The starting design was a 90-residue minibinder that rested two of its helices against a pyridoxamine 5'-phosphate oxidase N-terminal domain-containing protein from Terrabacter. Every structure and effect described here was predicted, and none comes from a binding measurement.

Target sequence: MTPAEEVARARFVLLATFRASGEAVSTPVWIVRDDDRLAILTDLDSGKVRRLARDSTVTLVPCTPGGEPTVATPPVRGRALVVTDPDVVRHVWSLVRRKYVVEHAVIRVLGRFRPSWRRWTGPQAVLRLELDDVDA

Starting design: MSRRERRRERRRVLRKILAFLRKVADVMDLFKYDKEKAKEKFMKDLDEFAEEMADVKDPDTAKIVKIVLETAMMVDVEEFQYYNDDDDDD

Here is the predicted structure of the unmutated complex.
């Protein structure tokens, strides 16, 4: 199984995006397969989206929900395109809900308790991924 | 474990999950004002919930508890990072 396939099958993936200095900022994320691509749903108002606007480079590695890598192999390098098209966002949301059934229910309950929570009140973006695993 | 015992355990666990999630929601609001106190409260509430759930016997129910814990941890990391992320030089 290729490193990219391991990432695609993981429950949690540690996504790194980069400051202008080159410093990595890493966050655990959910990941879904959308046809022949991988996608990550995230808040549009986030540091990762701002960093990706300047530098589309990412690395990905399977991780725990707290962000600890679960493999010893180097992270997979690639690029992320930020997509805000409402139809794409809605489609990827449907994929997320299907993969993360209980997790989605948890998020909905949190939103019910806190309707002003930024995840429910703010716009979302899709990170459309292209990973560098083709020379394996 | 009998079907009746499983149903009783699941009801108890559901009530505890909802109580925990209300506490998580309070912490999410607290991040806006004092992110260090929010993190401290989250860890305390998480530890208490995990301890309360330590005796869950049904594997399917235990799996749900695990997913709840994992989701709450990711939310906490994301909220802390959001309010602590002030050093982008873009």
């Amino acid at each position: 199984m290729t490193p990219a396939e391991e990432v695609a099958r993981a429950r949690f993936v540690l996504l790194a995006t980069f400051r202008a200095s080159g410093e990595a900022v890493s966050t655990p994320v959910w990941i879904v397969r959308d046809d022949d691509r991988l996608a990550i749903l995230t808040d549009l108002d986030s540091g990762k989206v701002r960093r990706l606007a300047r530098d589309s480079t990412v690395t990905l590695v399977p991780c725990t929900p707290g962000g600890e890598p679960t493999v010893a192999t180097p992270p997979v390098r690639g690029r992320a395109l930020v997509v805000t098209d409402p139809d794409v966002v809605r489609h990827v949301w449907s994929l997320v809900r299907r993969k993360y059934v209980v997790e989605h229910a948890v998020i909905r309950v949190l939103g019910r308790f806190r309707p002003s929570w930024r995840r429910w009140t703010g716009p979302q973006a899709v990170l459309r991924l292209e990973l560098d695993d083709v020379d394996a | 474990m009998s079907r009746r015992e499983r149903r009783r355990e699941r009801r108890r666990v559901l009530r505890k999950i909802l109580a925990f999630l209300r506490k998580v929601a309070d912490v999410m609001d607290l991040f806006k004002y004092d992110k260090e106190k929010a993190k401290e409260k989250f860890m305390k509430d998480l530890d208490e919930f995990a301890e309360e759930m330590a005796d869950v016997k049904d594997p399917d129910t235990a799996k749900i508890v695990k997913i709840v814990l994992e989701t709450a941890m990711m939310v906490d990391v994301e909220e802390f990072q959001y309010y602590n992320d002030d050093d982008d030089d873009d």

The binder's first helix lay along a hydrophobic stretch of target helix, from Val106 to Phe113, and reached Arg114 and Trp117 in the loop beyond. Its third helix met the same stretch and continued across the target's Phe12, Pro28 and Trp30 toward Arg118 and Arg119. An acidic tail formed salt bridges with the target's Arg19 and Arg51.

The first design carried R22N, in the binder's first helix, where Arg22 had packed against the target's Phe113. It scored far below the starting design, and no reliable pose emerged. Asparagine is shorter and less suited to a helix, so it may have both uncovered the ring and weakened the backbone.

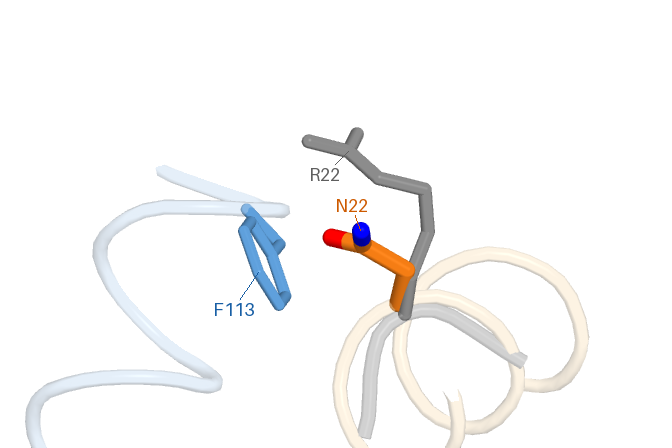
R22N is overlaid on the starting pose beside Phe113, with the old side chain gray, the new one orange and target residues blue. In every panel, a dashed line is a polar contact in that particular model; the discussion ignores those that don't recur across predictions.

D87E lengthened a tail residue that had no consistent contact with the target. Predicted affinity was essentially unchanged, and the starting sequence remained the working design. Glu87 only grazed the target's Arg19, while the binder's Leu21 lost contact with Phe113. Keeping the same charge in a probably flexible tail seemed to matter little.

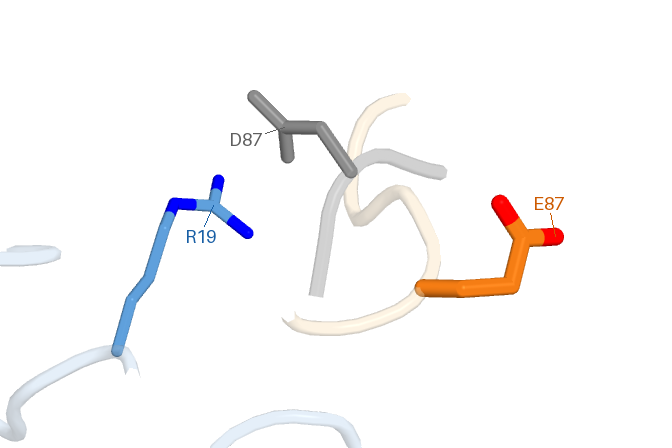
D87E is shown with the target's Arg19.

In the third helix, M74I replaced a methionine that touched the target's Phe12, Pro28, Val29, Trp30 and Pro65. The result was a much poorer predicted binder, without a dependable placement. Isoleucine is also hydrophobic, but it branches next to the backbone and probably could not reach as far into this patch.

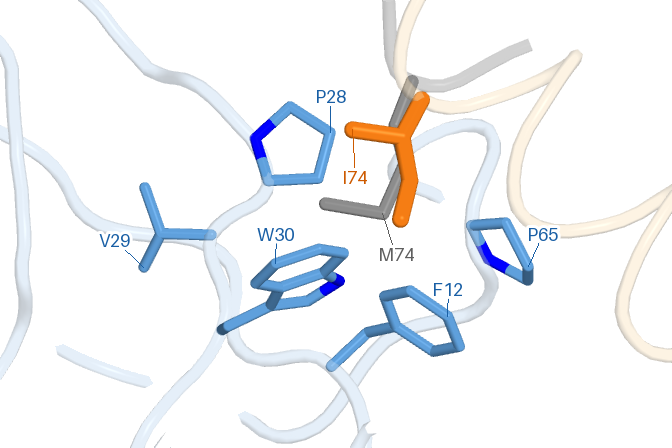
M74I is shown with the target's Phe12, Pro28, Val29, Trp30 and Pro65.

K32Y changed a first-helix lysine that made no lasting target contact. This design scored level with the working design and was not kept. Tyr32 also stayed clear of the target, which may explain the tolerance. Elsewhere, the binder's Glu79 gained a salt bridge to Arg119, and its Glu78 no longer sat close to the target's Asp43.

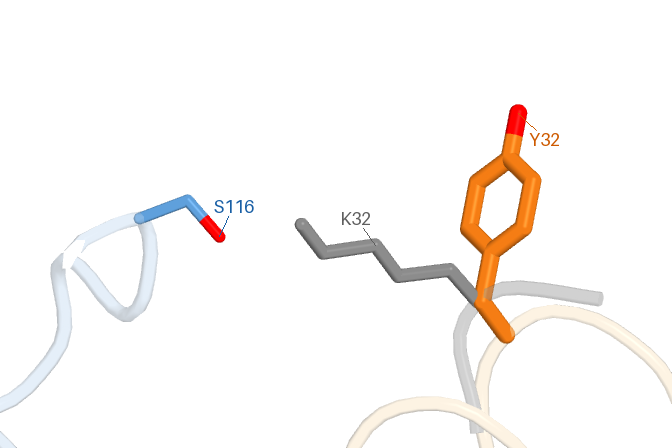
K32Y is shown with the target's Ser116.

Glu79, in the third helix, packed against and hydrogen-bonded to the target's Trp117 and formed a salt bridge with Arg118. With E79L, predicted affinity decreased sharply. The complex could not be modelled with confidence, plausibly because leucine can make neither polar interaction.

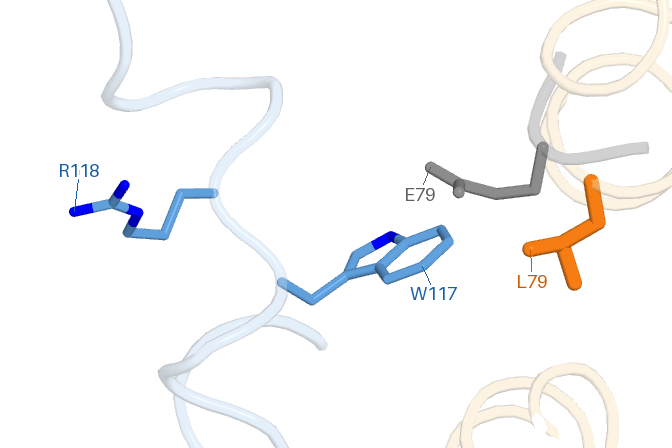
E79L is shown with the target's Trp117 and Arg118.

Farther along that helix, Y82I removed a tyrosine that lay against the target's Asp45 and Arg118 and hydrogen-bonded to the aspartate. The design scored far below the working design. Ile82 held no stable contact, suggesting that the tyrosine's reach, ring or hydroxyl was needed.

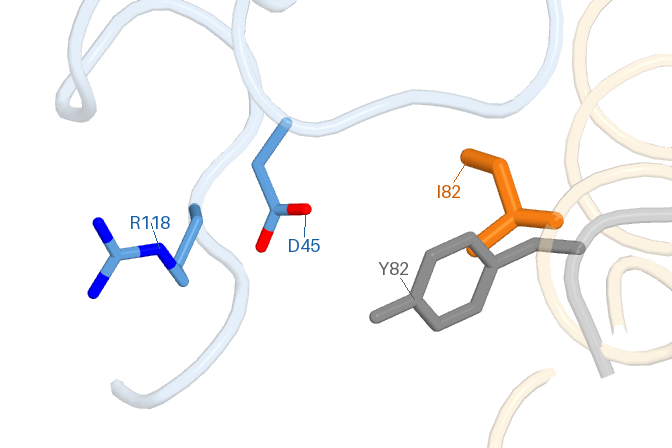
Y82I is shown with the target's Asp45 and Arg118.

A25S added a hydroxyl to a first-helix alanine that sat against the target's Phe113 and made a backbone hydrogen bond to Arg114. A much poorer predicted binder resulted, and its pose was uncertain. The site may be too snug for even this addition, and a buried hydroxyl is costly without a partner.

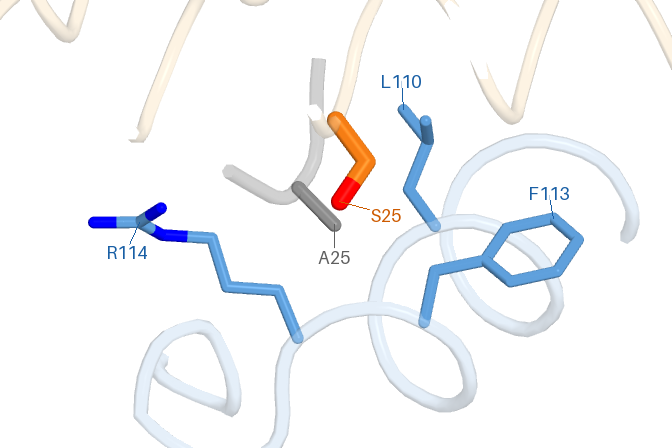
A25S is shown with the target's Leu110, Phe113 and Arg114.

A25P put proline in place of the same alanine beside Phe113 and Arg114. Predicted affinity decreased steeply, with no trustworthy pose. Proline lacks the amide hydrogen that a helix relies on, so it probably distorted the backbone where it met the target.

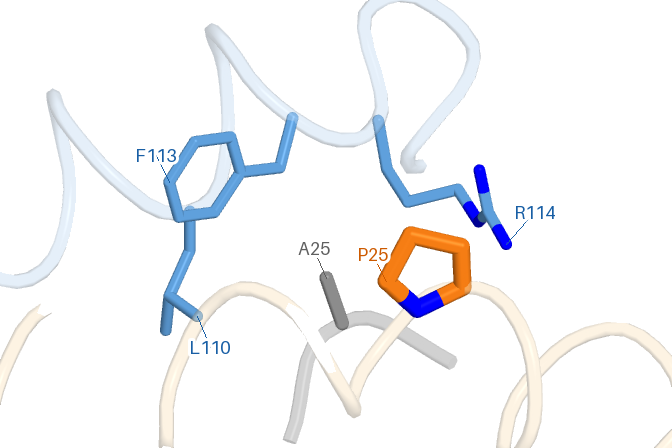
A25P is overlaid on the working design's pose with the target's Leu110, Phe113 and Arg114.

One helical turn later, D29R reversed the charge of an aspartate that rested against the target's Arg114. This design scored far below the working design and found no convincing placement. Repulsion between the two arginines was a likely cause, perhaps with added crowding.

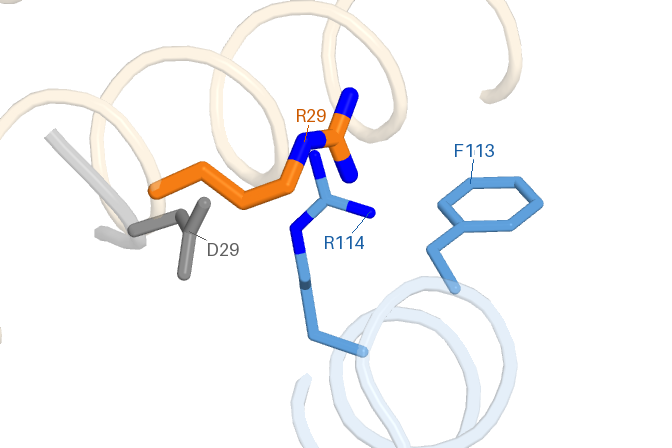
D29R is overlaid on the working design's pose with the target's Phe113 and Arg114.

Y82V returned to the tyrosine that contacted the target's Asp45 and Arg118. It gave a much poorer predicted binder, whose position on the target was unresolved. Like isoleucine, valine is short, branched and has no side-chain hydrogen bonding, so both probably fell short for similar reasons.

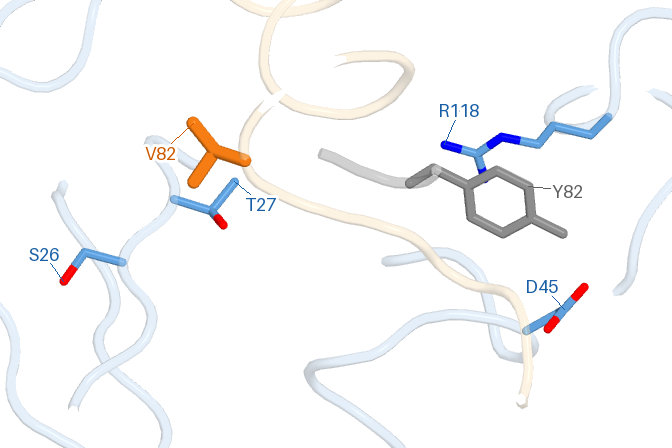
Y82V is overlaid on the working design's pose with the target's Ser26, Thr27, Asp45 and Arg118.

V24L enlarged a first-helix valine that touched the target's Leu110. Predicted affinity decreased. Leu24 still met Leu110, while the binder's Glu78 gained a hydrogen bond to Trp120 and moved away from Asp43, and its Glu79 gained a salt bridge to Arg119. These apparently helpful changes did not explain the decline.

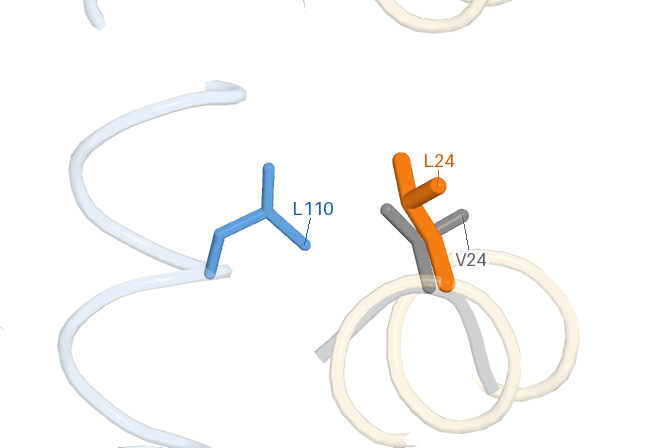
V24L is shown with the target's Leu110.

M74F put an aromatic ring in place of the methionine that contacted the target's Phe12, Pro28, Val29, Trp30 and Pro65. It scored above the starting sequence and became the working design. Phe74 kept these partners except Pro65. A long, flat side chain probably suited the aromatic and proline surfaces better than flexible methionine or short, branched isoleucine.

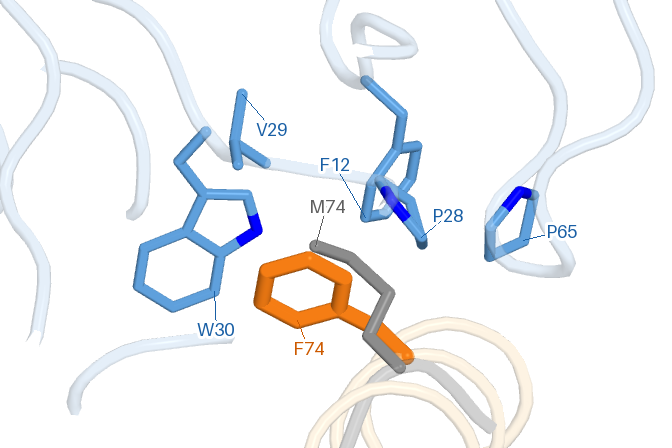
M74F is shown with the target's Phe12, Pro28, Val29, Trp30 and Pro65.

On this new background, L21R replaced a first-helix leucine nestled against the target's Val106, Val109, Leu110 and Phe113. The design was a far poorer predicted binder and lacked a credible pose. Burying a charge among these nonpolar side chains was the likely penalty.

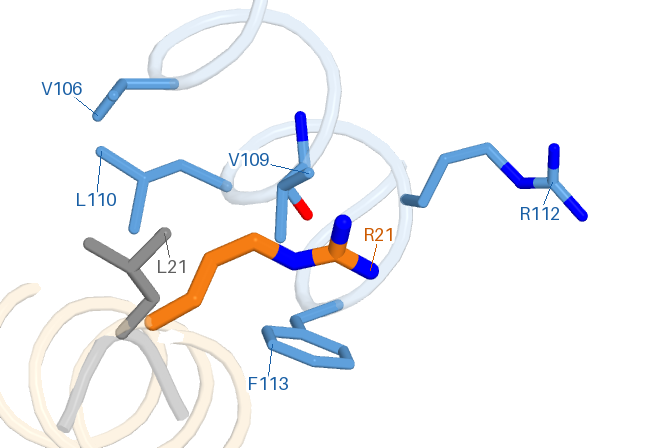
L21R is overlaid on the working design's pose with the target's Val106, Val109, Leu110, Arg112 and Phe113.

E78D shortened a third-helix glutamate that formed a salt bridge with the target's Arg119 and lay near the like-charged Asp43. Predicted affinity decreased greatly, leaving the binding arrangement in doubt. The charge was preserved, so the loss probably reflected aspartate's shorter reach or weaker preference for helices.

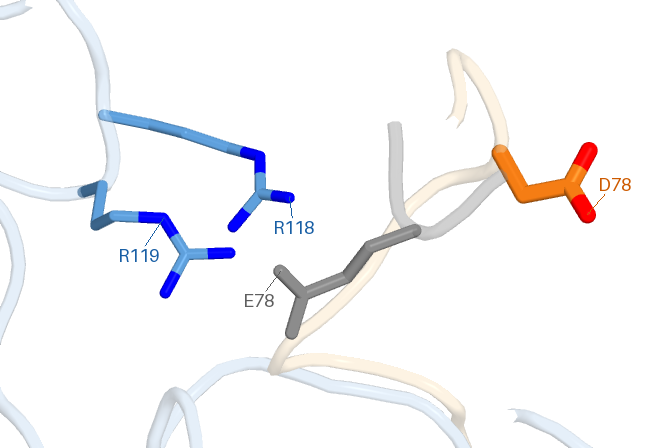
E78D is overlaid on the working design's pose with the target's Arg118 and Arg119.

A25F introduced a large ring at the alanine that packed against the target's Phe113 and Arg114. It scored far below the working design, although Phe25 touched both residues. Together with the serine and proline results, this suggested a close fit that called for a small, nonpolar, helix-forming residue.

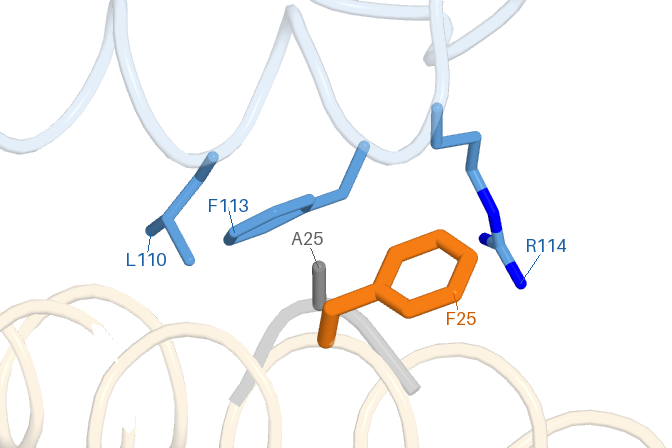
A25F is shown with the target's Leu110, Phe113 and Arg114.

M28L exchanged a first-helix methionine lying against the target's Leu110 and Trp117. Predicted affinity increased, and the substitution joined M74F in the working design. Leu28 had the same partners, so contacts alone did not explain the gain. Leucine may have filled the space more neatly while giving up less flexibility on binding.

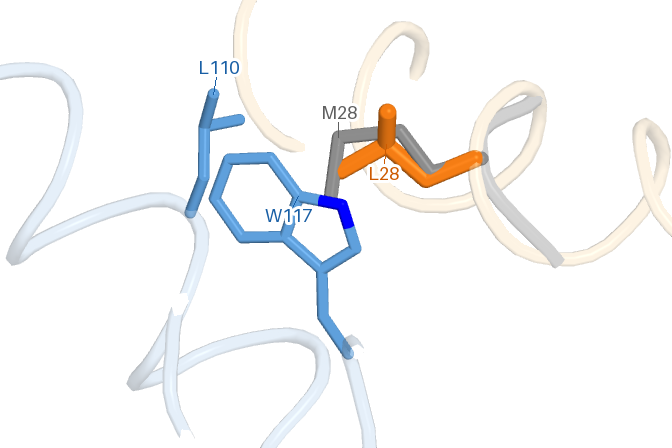
M28L is shown with the target's Leu110 and Trp117.

The best design overall combined M74F and M28L. It scored far above the starting design, and its interface was predicted with confidence.

Final design: MSRRERRRERRRVLRKILAFLRKVADVLDLFKYDKEKAKEKFMKDLDEFAEEMADVKDPDTAKIVKIVLETAMFVDVEEFQYYNDDDDDD

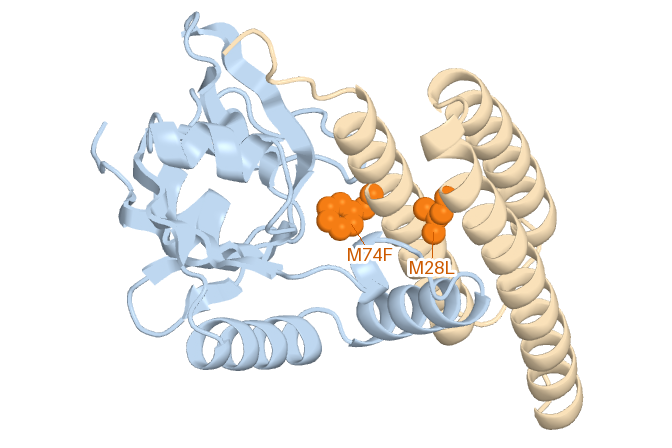
The final complex has the target in pale blue, the binder in pale orange and the substituted side chains as orange spheres.

For this target, the predictions favor closely fitted hydrophobic packing bordered by polar contacts. Against the target's helix from Val106 to Phe113 and the nearby Trp117, they favor the binder's Leu21, Val24 and Leu28, with little Ala25 and long Arg22 beside Phe113. On the patch formed by the target's Phe12, Pro28, Val29 and Trp30, they favor phenylalanine at binder position 74.

The arginine-rich border was best matched by the binder's Asp29 beside Arg114, full-length Glu78 and Glu79 toward Arg118 and Arg119, and Tyr82 reaching the target's Asp45 and Arg118. Binder positions 32 and 87 each tolerated the one substitution tried, while other contacts, including the salt bridges from the binder's Asp26 and Asp85, went untested. The predictions argue against charge at binder position 21, a positive residue at 29, extra bulk at 24 or 25, proline or serine at 25, leucine at 79, and shorter side chains at 22, 74, 78 or 82.